Side-chain substitutions in a nanobody directed at a putative pterin-4-alpha-carbinolamine dehydratase

The target was a putative bacterial pterin-4-alpha-carbinolamine dehydratase with the sequence: MATLTQEKCSACNKQSQPANAEEIAELKPQIPEWNLIEVEGEPRLQRTYAFKNFKEALAFTNQIGHLAEAEGHHPALLTEWGKVTVTWWTHTISALHRNDFIMAAKTDEIASSAN

The starting binder was a 126-residue nanobody (VHH) with the sequence: EVQLLESGGGEVQPGGSLRLSCAASGFLISEYVLSWYRQAPGKQREWVSTIVPGGRTIYAESVKGRFTISRDNAKNTLYLQMSSLRAEDTAVYYCAAFELSDGDSGRRLIVLTEYWGQGTLVTVKP

In silico complex, binder last:
Amino acid sequence: MATLTQEKCSACNKQSQPANAEEIAELKPQIPEWNLIEVEGEPRLQRTYAFKNFKEALAFTNQIGHLAEAEGHHPALLTEWGKVTVTWWTHTISALHRNDFIMAAKTDEIASSAN
Amino acid sequence: EVQLLESGGGEVQPGGSLRLSCAASGFLISEYVLSWYRQAPGKQREWVSTIVPGGRTIYAESVKGRFTISRDNAKNTLYLQMSSLRAEDTAVYYCAAFELSDGDSGRRLIVLTEYWGQGTLVTVKP
């Protein structure tokens, strides 16, 4: 019924369980442009967005920062001239959680609206 | 050697129906997460539907109730039955297959393999 972009992030603590294989199988296809990468044995979702210049990249970075504050879930953001790399994962469990997929989908939505 | 080949696209009137096929070779679709995507001219690629190895199906809100994803493991083929077609459904439709692994205890999430078809055009006439 509701899309990922309509979901709210849930509270997450050290006892929260990582997204399991069935959840990933349902969620990853909804954010196909995001790469499922591994850093030091831990999975992360990463996407790089292109922009005309640094000013536009910085504006996008700030939009994602505001989203992160509103949802209480925070990414790594790497802003460069003409591109922003966004990385989501859940620090408290050193893994992926449904929240990371929710935030990836919301990031995509912001990116498409910014242009 | 691995290949996904879409077929079944074409022109159709509003309200019409089409069935898309995606024939796989080089791997068994029963073990993969299978999806349809579409891309209209000038738009980003959009997720349409997914069927997981266990058979559960999931749909984008824009197509729910009108499209049905299915597979035939014996024919190694994925399908998308489209009904009540609208002008906004005009796009190139792609199938994709993902192999996902959650590691030994579900703590590692790895996309082992990702395959994409080349697409089949669906045009819904105005």

Every structure and binding outcome described here was computed, and none was measured. Residues are numbered sequentially along each chain, without an antibody numbering scheme.

The site centered on a helical stretch of the target from Ala21 to Gln30, followed by a loop containing Pro32. In the starting model, binder Tyr37, Trp47, Thr50 and Phe98 gathered around target Pro29, while binder Val33, Val52 and Leu100 lay against target Ala25. Binder Arg56 formed a salt bridge with target Glu26. Each variant introduced two substitutions into the best design so far and was compared with it.

The first variant combined I58E in CDR2 with L109G in CDR3. Ile58 had rested on target Glu26, and Leu109 on target Ile24 and Pro43. The pair was predicted to impair binding severely and was not kept. No reliable pose emerged, so the new contacts were unknown. Repulsion between the introduced glutamate and target Glu26 was a plausible cause, although the two substitutions were not separated.

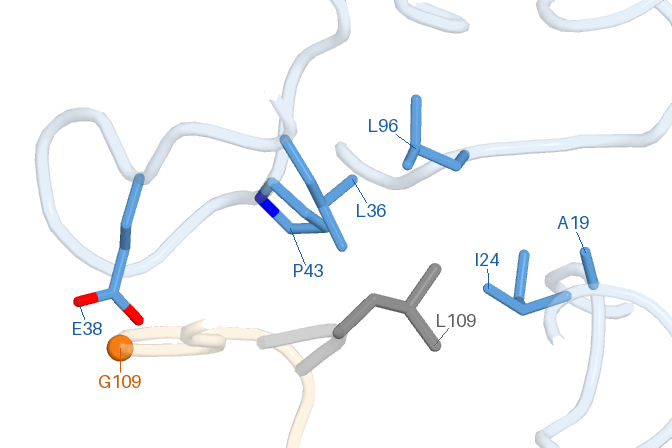
L109G, with the variant laid onto the earlier pose near target Ile24, Leu36 and Pro43, showing the old side chain in gray, the new in orange and target residues in blue. The close-ups each come from a single predicted structure, whose polar contacts are dashed; the text follows the consensus of the predictions, so the two can differ.

T50F and L100F placed aromatic rings where Thr50 had touched target Pro29 and Leu100 had touched target Ala25. The calculation strongly disfavored this variant, and the starting design stood. Again the binder could not be placed with confidence. One or both rings may have been too large to fit against the helix.

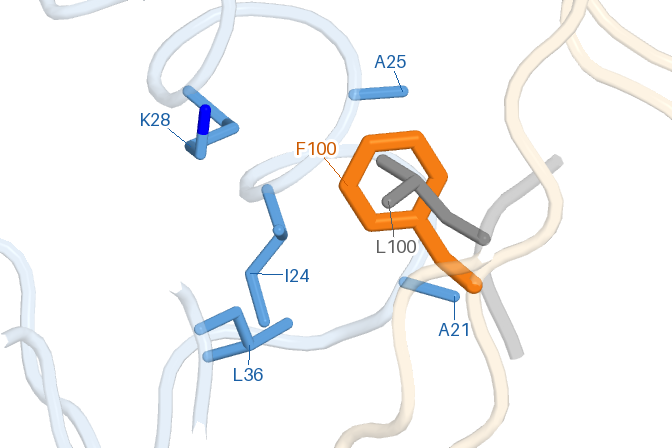
L100F beside target Ala21, Ile24, Ala25 and Lys28.

L100A and L109G shortened two CDR3 leucines, the first lying on target Ala25 and the second on target Ile24 and Pro43. Together they were predicted to improve binding greatly, and the variant became the best design so far. The pose shifted, with Ala100 settling on target Ala21 and Gly109 only grazing target Glu38. Binder Val33 and Val52 replaced Ile58 against target Glu26, and binder Trp47 reached target Thr3. Removing bulk probably let the nanobody seat itself differently. Since L109G had also appeared in a disfavored pair, it did not guarantee a gain.

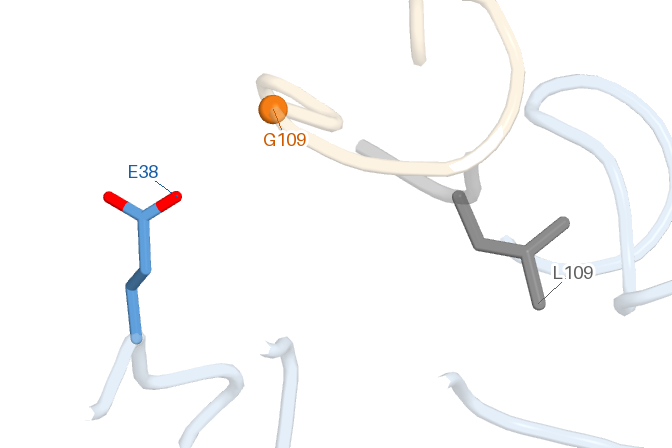
L109G near target Glu38, with the old binder laid onto the new pose.

On this background, V52E and R56H altered two partners of target Glu26: Val52 had packed against it, and Arg56 had paired with its charge. The variant was disfavored by the calculation and set aside. Glu52 now held a negative charge close to that glutamate, while His56 lay on target Met1 and made no salt bridge. Exchanging attraction for repulsion was the likely cost.

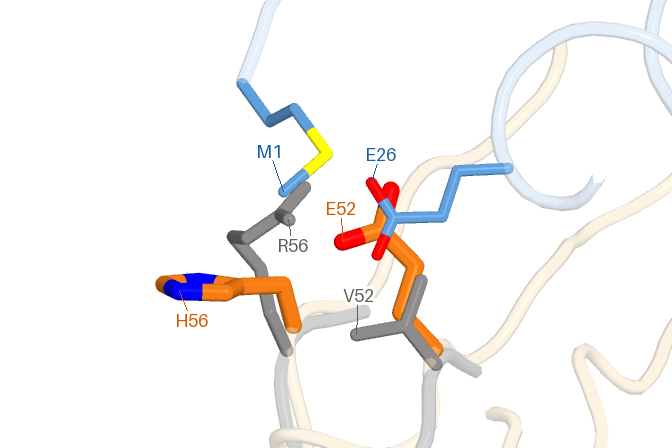
V52E and R56H with target Met1 and Glu26.

V52S and I58H replaced the valine on target Glu26 and the isoleucine that now rested on target Met1. These substitutions were predicted to impair binding and were dropped. Ser52 stayed against target Glu26, and His58 hydrogen-bonded to it while touching target Gln30. Among other rearrangements, however, target Lys28 lost its packing with binder Phe98 and its salt bridge with binder Glu114. Those losses may have outweighed the new hydrogen bond.

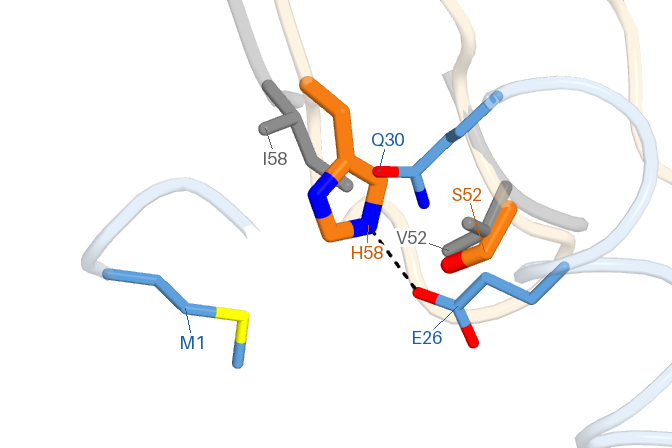
I58H and V52S with target Met1, Glu26 and Gln30.

In CDR3, R108L was paired with I110L. Arg108 had only brushed target Gly41, Pro43 and Ser94, whereas Ile110 had sat on a hydrophobic patch of target Ala21, Ile24 and Leu36. A large impairment of binding was predicted, and neither was retained. Leu108 lay against target Glu38 and Pro43, but Leu110 kept only Ile24 of the patch. The pose also shifted, taking binder Val33 and Val52 off target Glu26. The beta-branched shape of isoleucine may have suited the patch better than its isomer did, though Leu108 could have contributed.

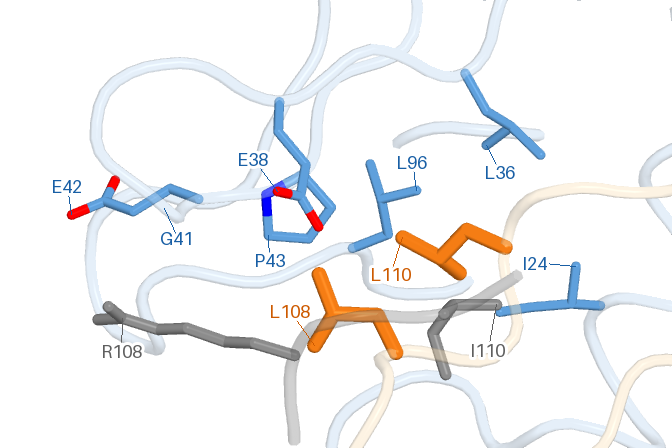
R108L and I110L with target Ile24, Leu36, Glu38 and Pro43.

G54S changed a CDR2 residue with no lasting target contact, and E99T a CDR3 residue that just reached target Ala25. The calculation favored the pair, and both were carried forward. Ser54 still had no stable partner and Thr99 remained at the edge of target Ala25, so the contacts did not explain the gain. Removing a negative charge near an acidic helix was one possibility.

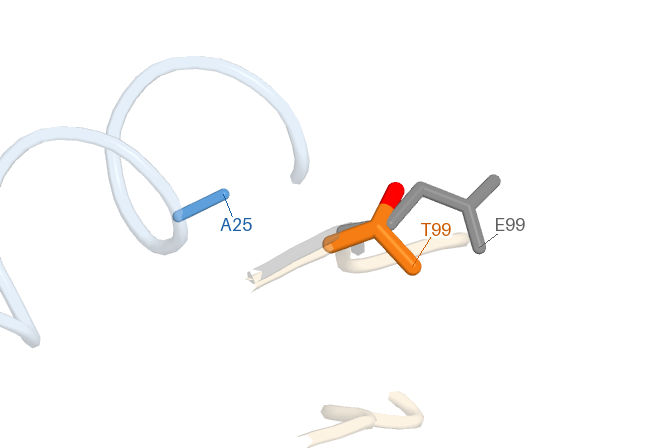
E99T beside target Ala25.

P53R and I58G both fell in CDR2, where Pro53 had made no consistent contact and Ile58 had by then only skimmed target Met1, Ala2 and Gln30. This variant was predicted to improve binding and became the best design so far. Arg53 lightly touched target Glu22, as Gly58 did target Met1. Binder Thr50 and Val52 now packed against Met1, and binder Thr57 formed a backbone-to-backbone hydrogen bond with it, although binder Trp47 left target Thr3. Glycine may have made room for the target's N-terminus, and arginine may have complemented the acidic surface, but neither was tested alone.

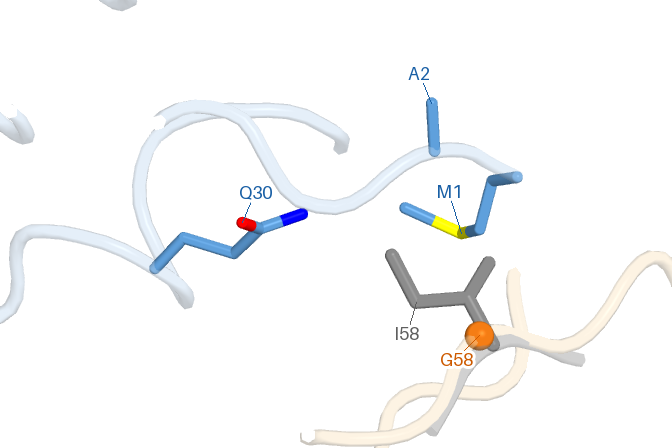
I58G with target Met1, Ala2 and Gln30.

S101R and R108D came next. Ser101 had grazed target Ala21, and Arg108 in this design had donated a hydrogen bond to the backbone of target Ile93. Predicted binding was essentially unchanged, and the variant was not adopted. Arg101 remained marginal, Asp108 only brushed target Glu38 and Gly41, and a backbone hydrogen bond between binder Tyr59 and target Thr3 disappeared. Neither lost hydrogen bond appeared essential.

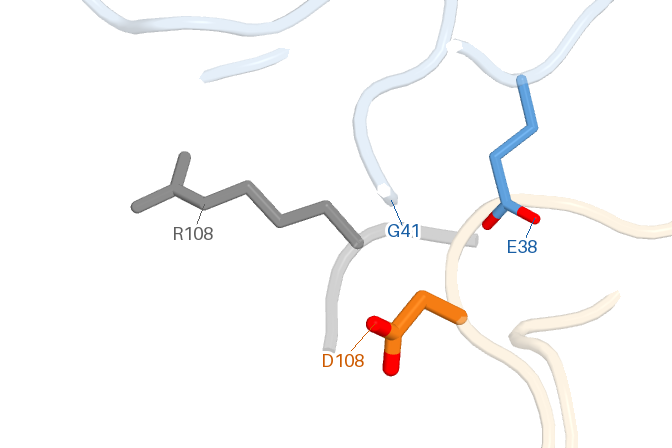
R108D near target Glu38 and Gly41, with the old binder laid onto the new pose.

A100W and R108M replaced the alanine on target Ala21 and the arginine bonded to target Ile93. The pair was strongly disfavored by the calculation and discarded. Trp100 spread over target Ala21, Glu22 and Ala25, and Met108 over target Leu36, Glu38 and Pro43. Binder Leu112 gained target Ala25, but binder Phe98 lost target Lys28. Excess bulk at position 100 would fit the earlier results with leucine and phenylalanine, although a large hydrophobic residue at 108 had now also featured in two disfavored variants.

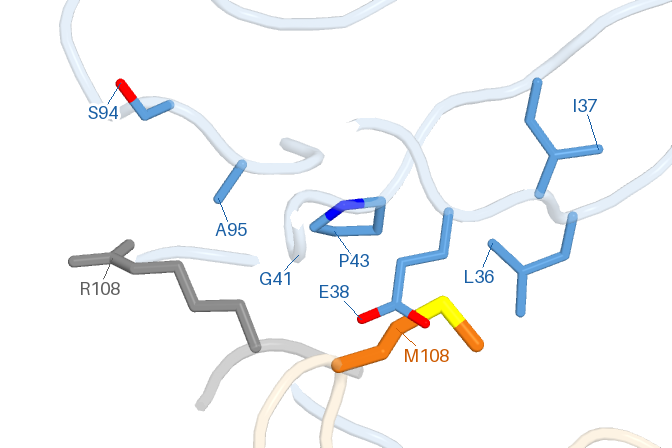
R108M with target Leu36, Glu38 and Pro43.

V33H in CDR1 was combined with S101Q. Val33 had packed against target Ala25 and Glu26, while Ser101 had scarcely reached target Ala21. Binding was predicted to be impaired, so the best design so far stood. Both new residues kept the same partners, leaving no clear explanation in the contacts. Because position 101 had accepted arginine, a poorer fit of the larger, more polar histidine at 33 seemed the likelier cause.

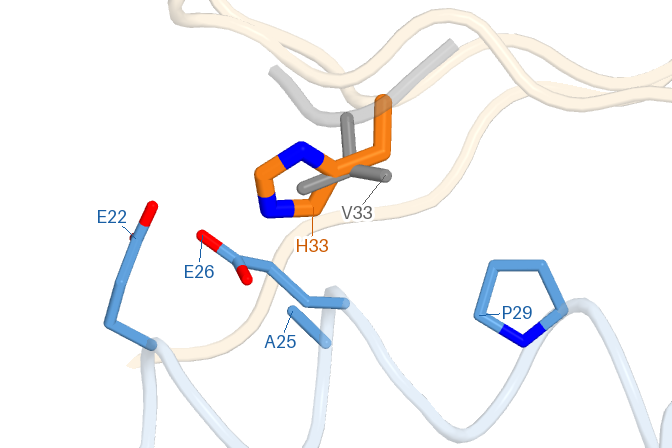
V33H with target Glu22, Ala25, Glu26 and Pro29.

S35I and V52R enlarged a serine at the margin of target Pro29 and the valine lying against target Met1 and Glu26. The calculation disfavored this variant by a wide margin, and it was dropped. Ile35 packed on Pro29, and Arg52 lay along Glu26 without forming a salt bridge. Binder Arg56 lost its own bridge to that glutamate, while binder Trp47 and Thr50 parted from target Gln30 and Met1, respectively. Crowding at the center of the interface probably disturbed these neighbors.

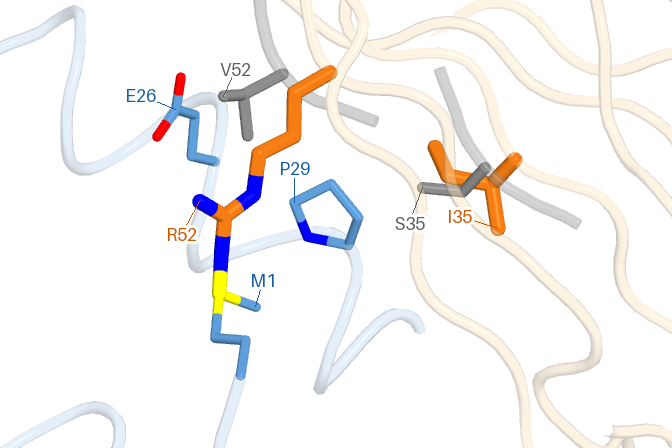
V52R and S35I with target Met1, Glu26 and Pro29.

V52K and R56I moved a positive charge within CDR2, replacing the valine on target Met1 and Glu26 and the arginine paired with Glu26. The calculation showed no clear preference, and the earlier residues were kept. Lys52 preserved both packing contacts and took over the salt bridge, while Ile56 only grazed Met1 and the bond from binder Tyr59 to target Thr3 was lost. The glutamate's counter-charge could apparently come from either position.

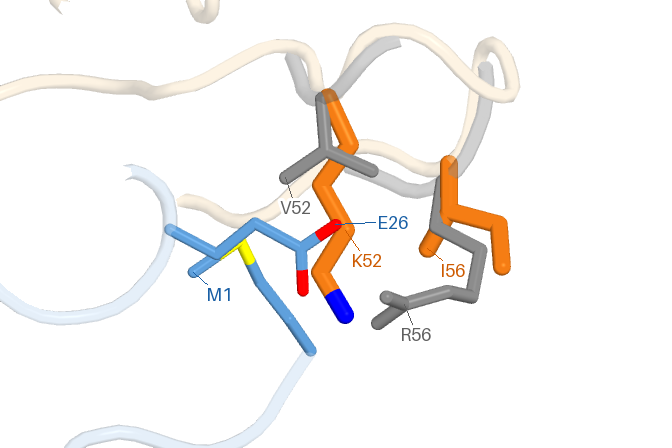
V52K and R56I with target Met1 and Glu26.

R56S and E114K altered two salt-bridging residues, Arg56 opposite target Glu26 and Glu114 opposite target Lys28. They were predicted to impair binding and were not carried forward. Ser56 had no persistent contact, and Lys114 placed a positive charge near the target lysine. The loss of both ion pairs, with added repulsion, probably accounted for the result, though the share of each was unknown.

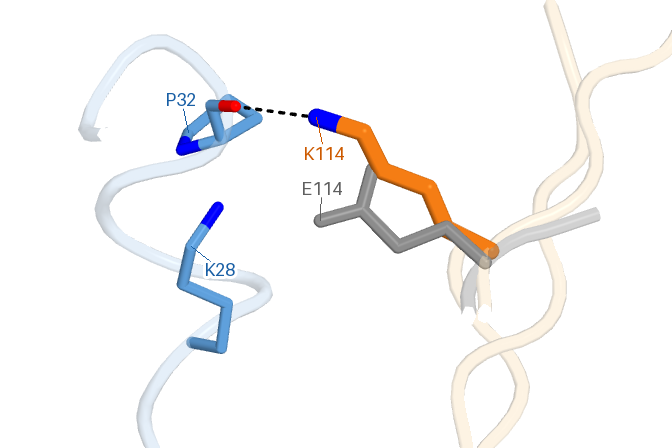
E114K with target Lys28 and Pro32.

V33T and V52T each exchanged a methyl group for a hydroxyl. Val33 had contacted target Ala25 and Glu26, and Val52 target Met1 and Glu26. Computed binding stayed about level, and the valines were retained. Of those partners, Thr33 kept Ala25 and Thr52 kept Glu26, while binder Tyr59 again lost its bond to target Thr3. A compact, branched shape seemed sufficient here even with some added polarity.

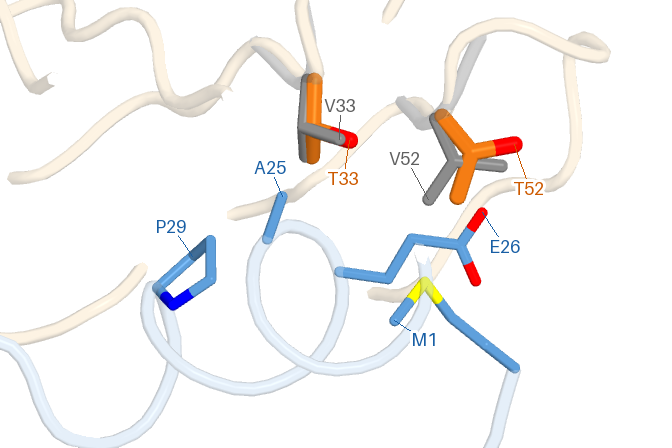
V33T and V52T with target Met1, Ala25 and Glu26.

F98Y was tested with S101R. Phe98 had lain against target Lys28 and Pro29, and Ser101 at the fringe of target Ala21. The variant was neither favored nor disfavored by the calculation and was not taken up. Tyr98 and Arg101 reproduced the earlier contacts, suggesting that the ring did the packing at 98 and that there was room for a hydroxyl.

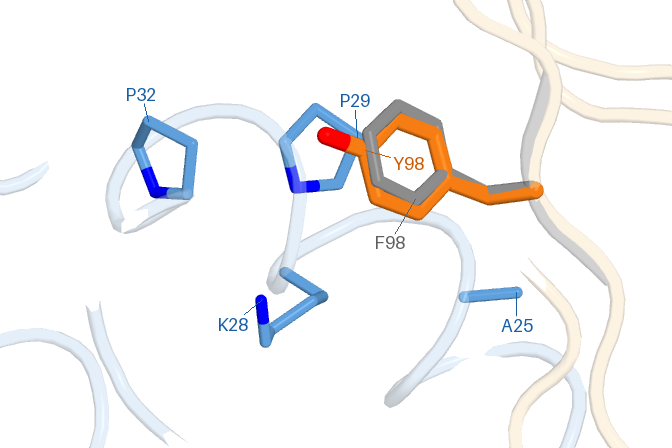
F98Y with target Ala25, Lys28, Pro29 and Pro32.

S105H and R108A changed a CDR3 serine with no regular target partner and the arginine bonded to the backbone of target Ile93. Little change in binding was predicted, leaving the best design so far in place. His105 likewise found no steady partner, and Ala108 only just reached target Glu38. As with aspartate at 108, the arginine's hydrogen bond appeared dispensable.

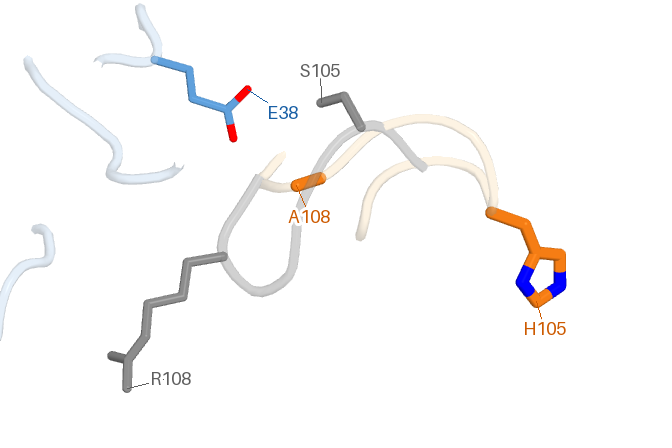
R108A and S105H with target Glu38, with the old binder laid onto the new pose.

The best design overall carried P53R, G54S, I58G, E99T, L100A and L109G. It was predicted to bind far better than the starting nanobody, and its interface was modelled with confidence. Its sequence was: EVQLLESGGGEVQPGGSLRLSCAASGFLISEYVLSWYRQAPGKQREWVSTIVRSGRTGYAESVKGRFTISRDNAKNTLYLQMSSLRAEDTAVYYCAAFTASDGDSGRRGIVLTEYWGQGTLVTVKP

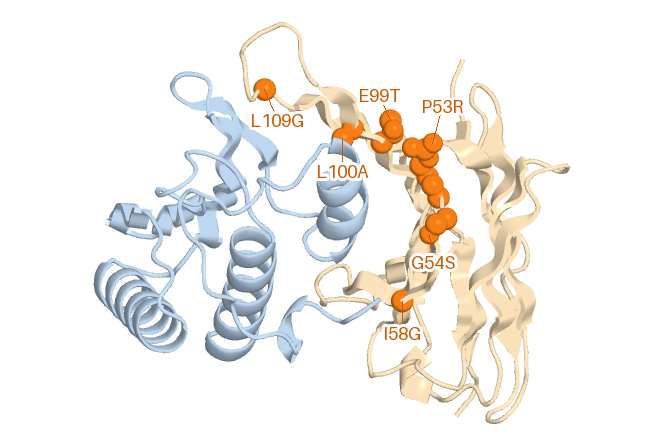
The whole final complex, with the target in pale blue, the binder in pale orange and side chains that differ from the start as orange spheres.

Taken together, the predictions favored a binder that presented aromatic side chains to the end of the target helix and the following loop. Binder Phe98, for which tyrosine also served, covered target Lys28 and Pro29. Binder Tyr37 hydrogen-bonded to the backbone of target Pro29, Trp47 lay on target Gln30, and Trp116 on target Pro32, although these three were never varied. Binder Ile110 occupied the patch formed by target Ala21, Ile24 and Leu36, and binder Leu112 flanked target Lys28. The favored designs also matched two charges on the helix, offering target Glu26 a cation from binder Arg56, or comparably Lys52, and target Lys28 an anion from binder Glu114.

Around this core, the calculation favored small residues: alanine at binder position 100 together with glycine at 109, valine or threonine at 33 and 52, and glycine at 58 alongside Arg53, with the CDR2 backbone meeting the target's N-terminus. Binder positions 101 and 105 tolerated change, and 108 accepted alanine or aspartate. The features to avoid, each inferred from paired substitutions, were like charges facing target Glu26 or Lys28, added bulk at binder positions 33, 35, 50 and 100, and leucine at 110, with serine or arginine at 52, histidine at 58 and large hydrophobic residues at 108 also suspect. New contacts from a larger side chain brought no predicted benefit when established contacts along the helix were lost.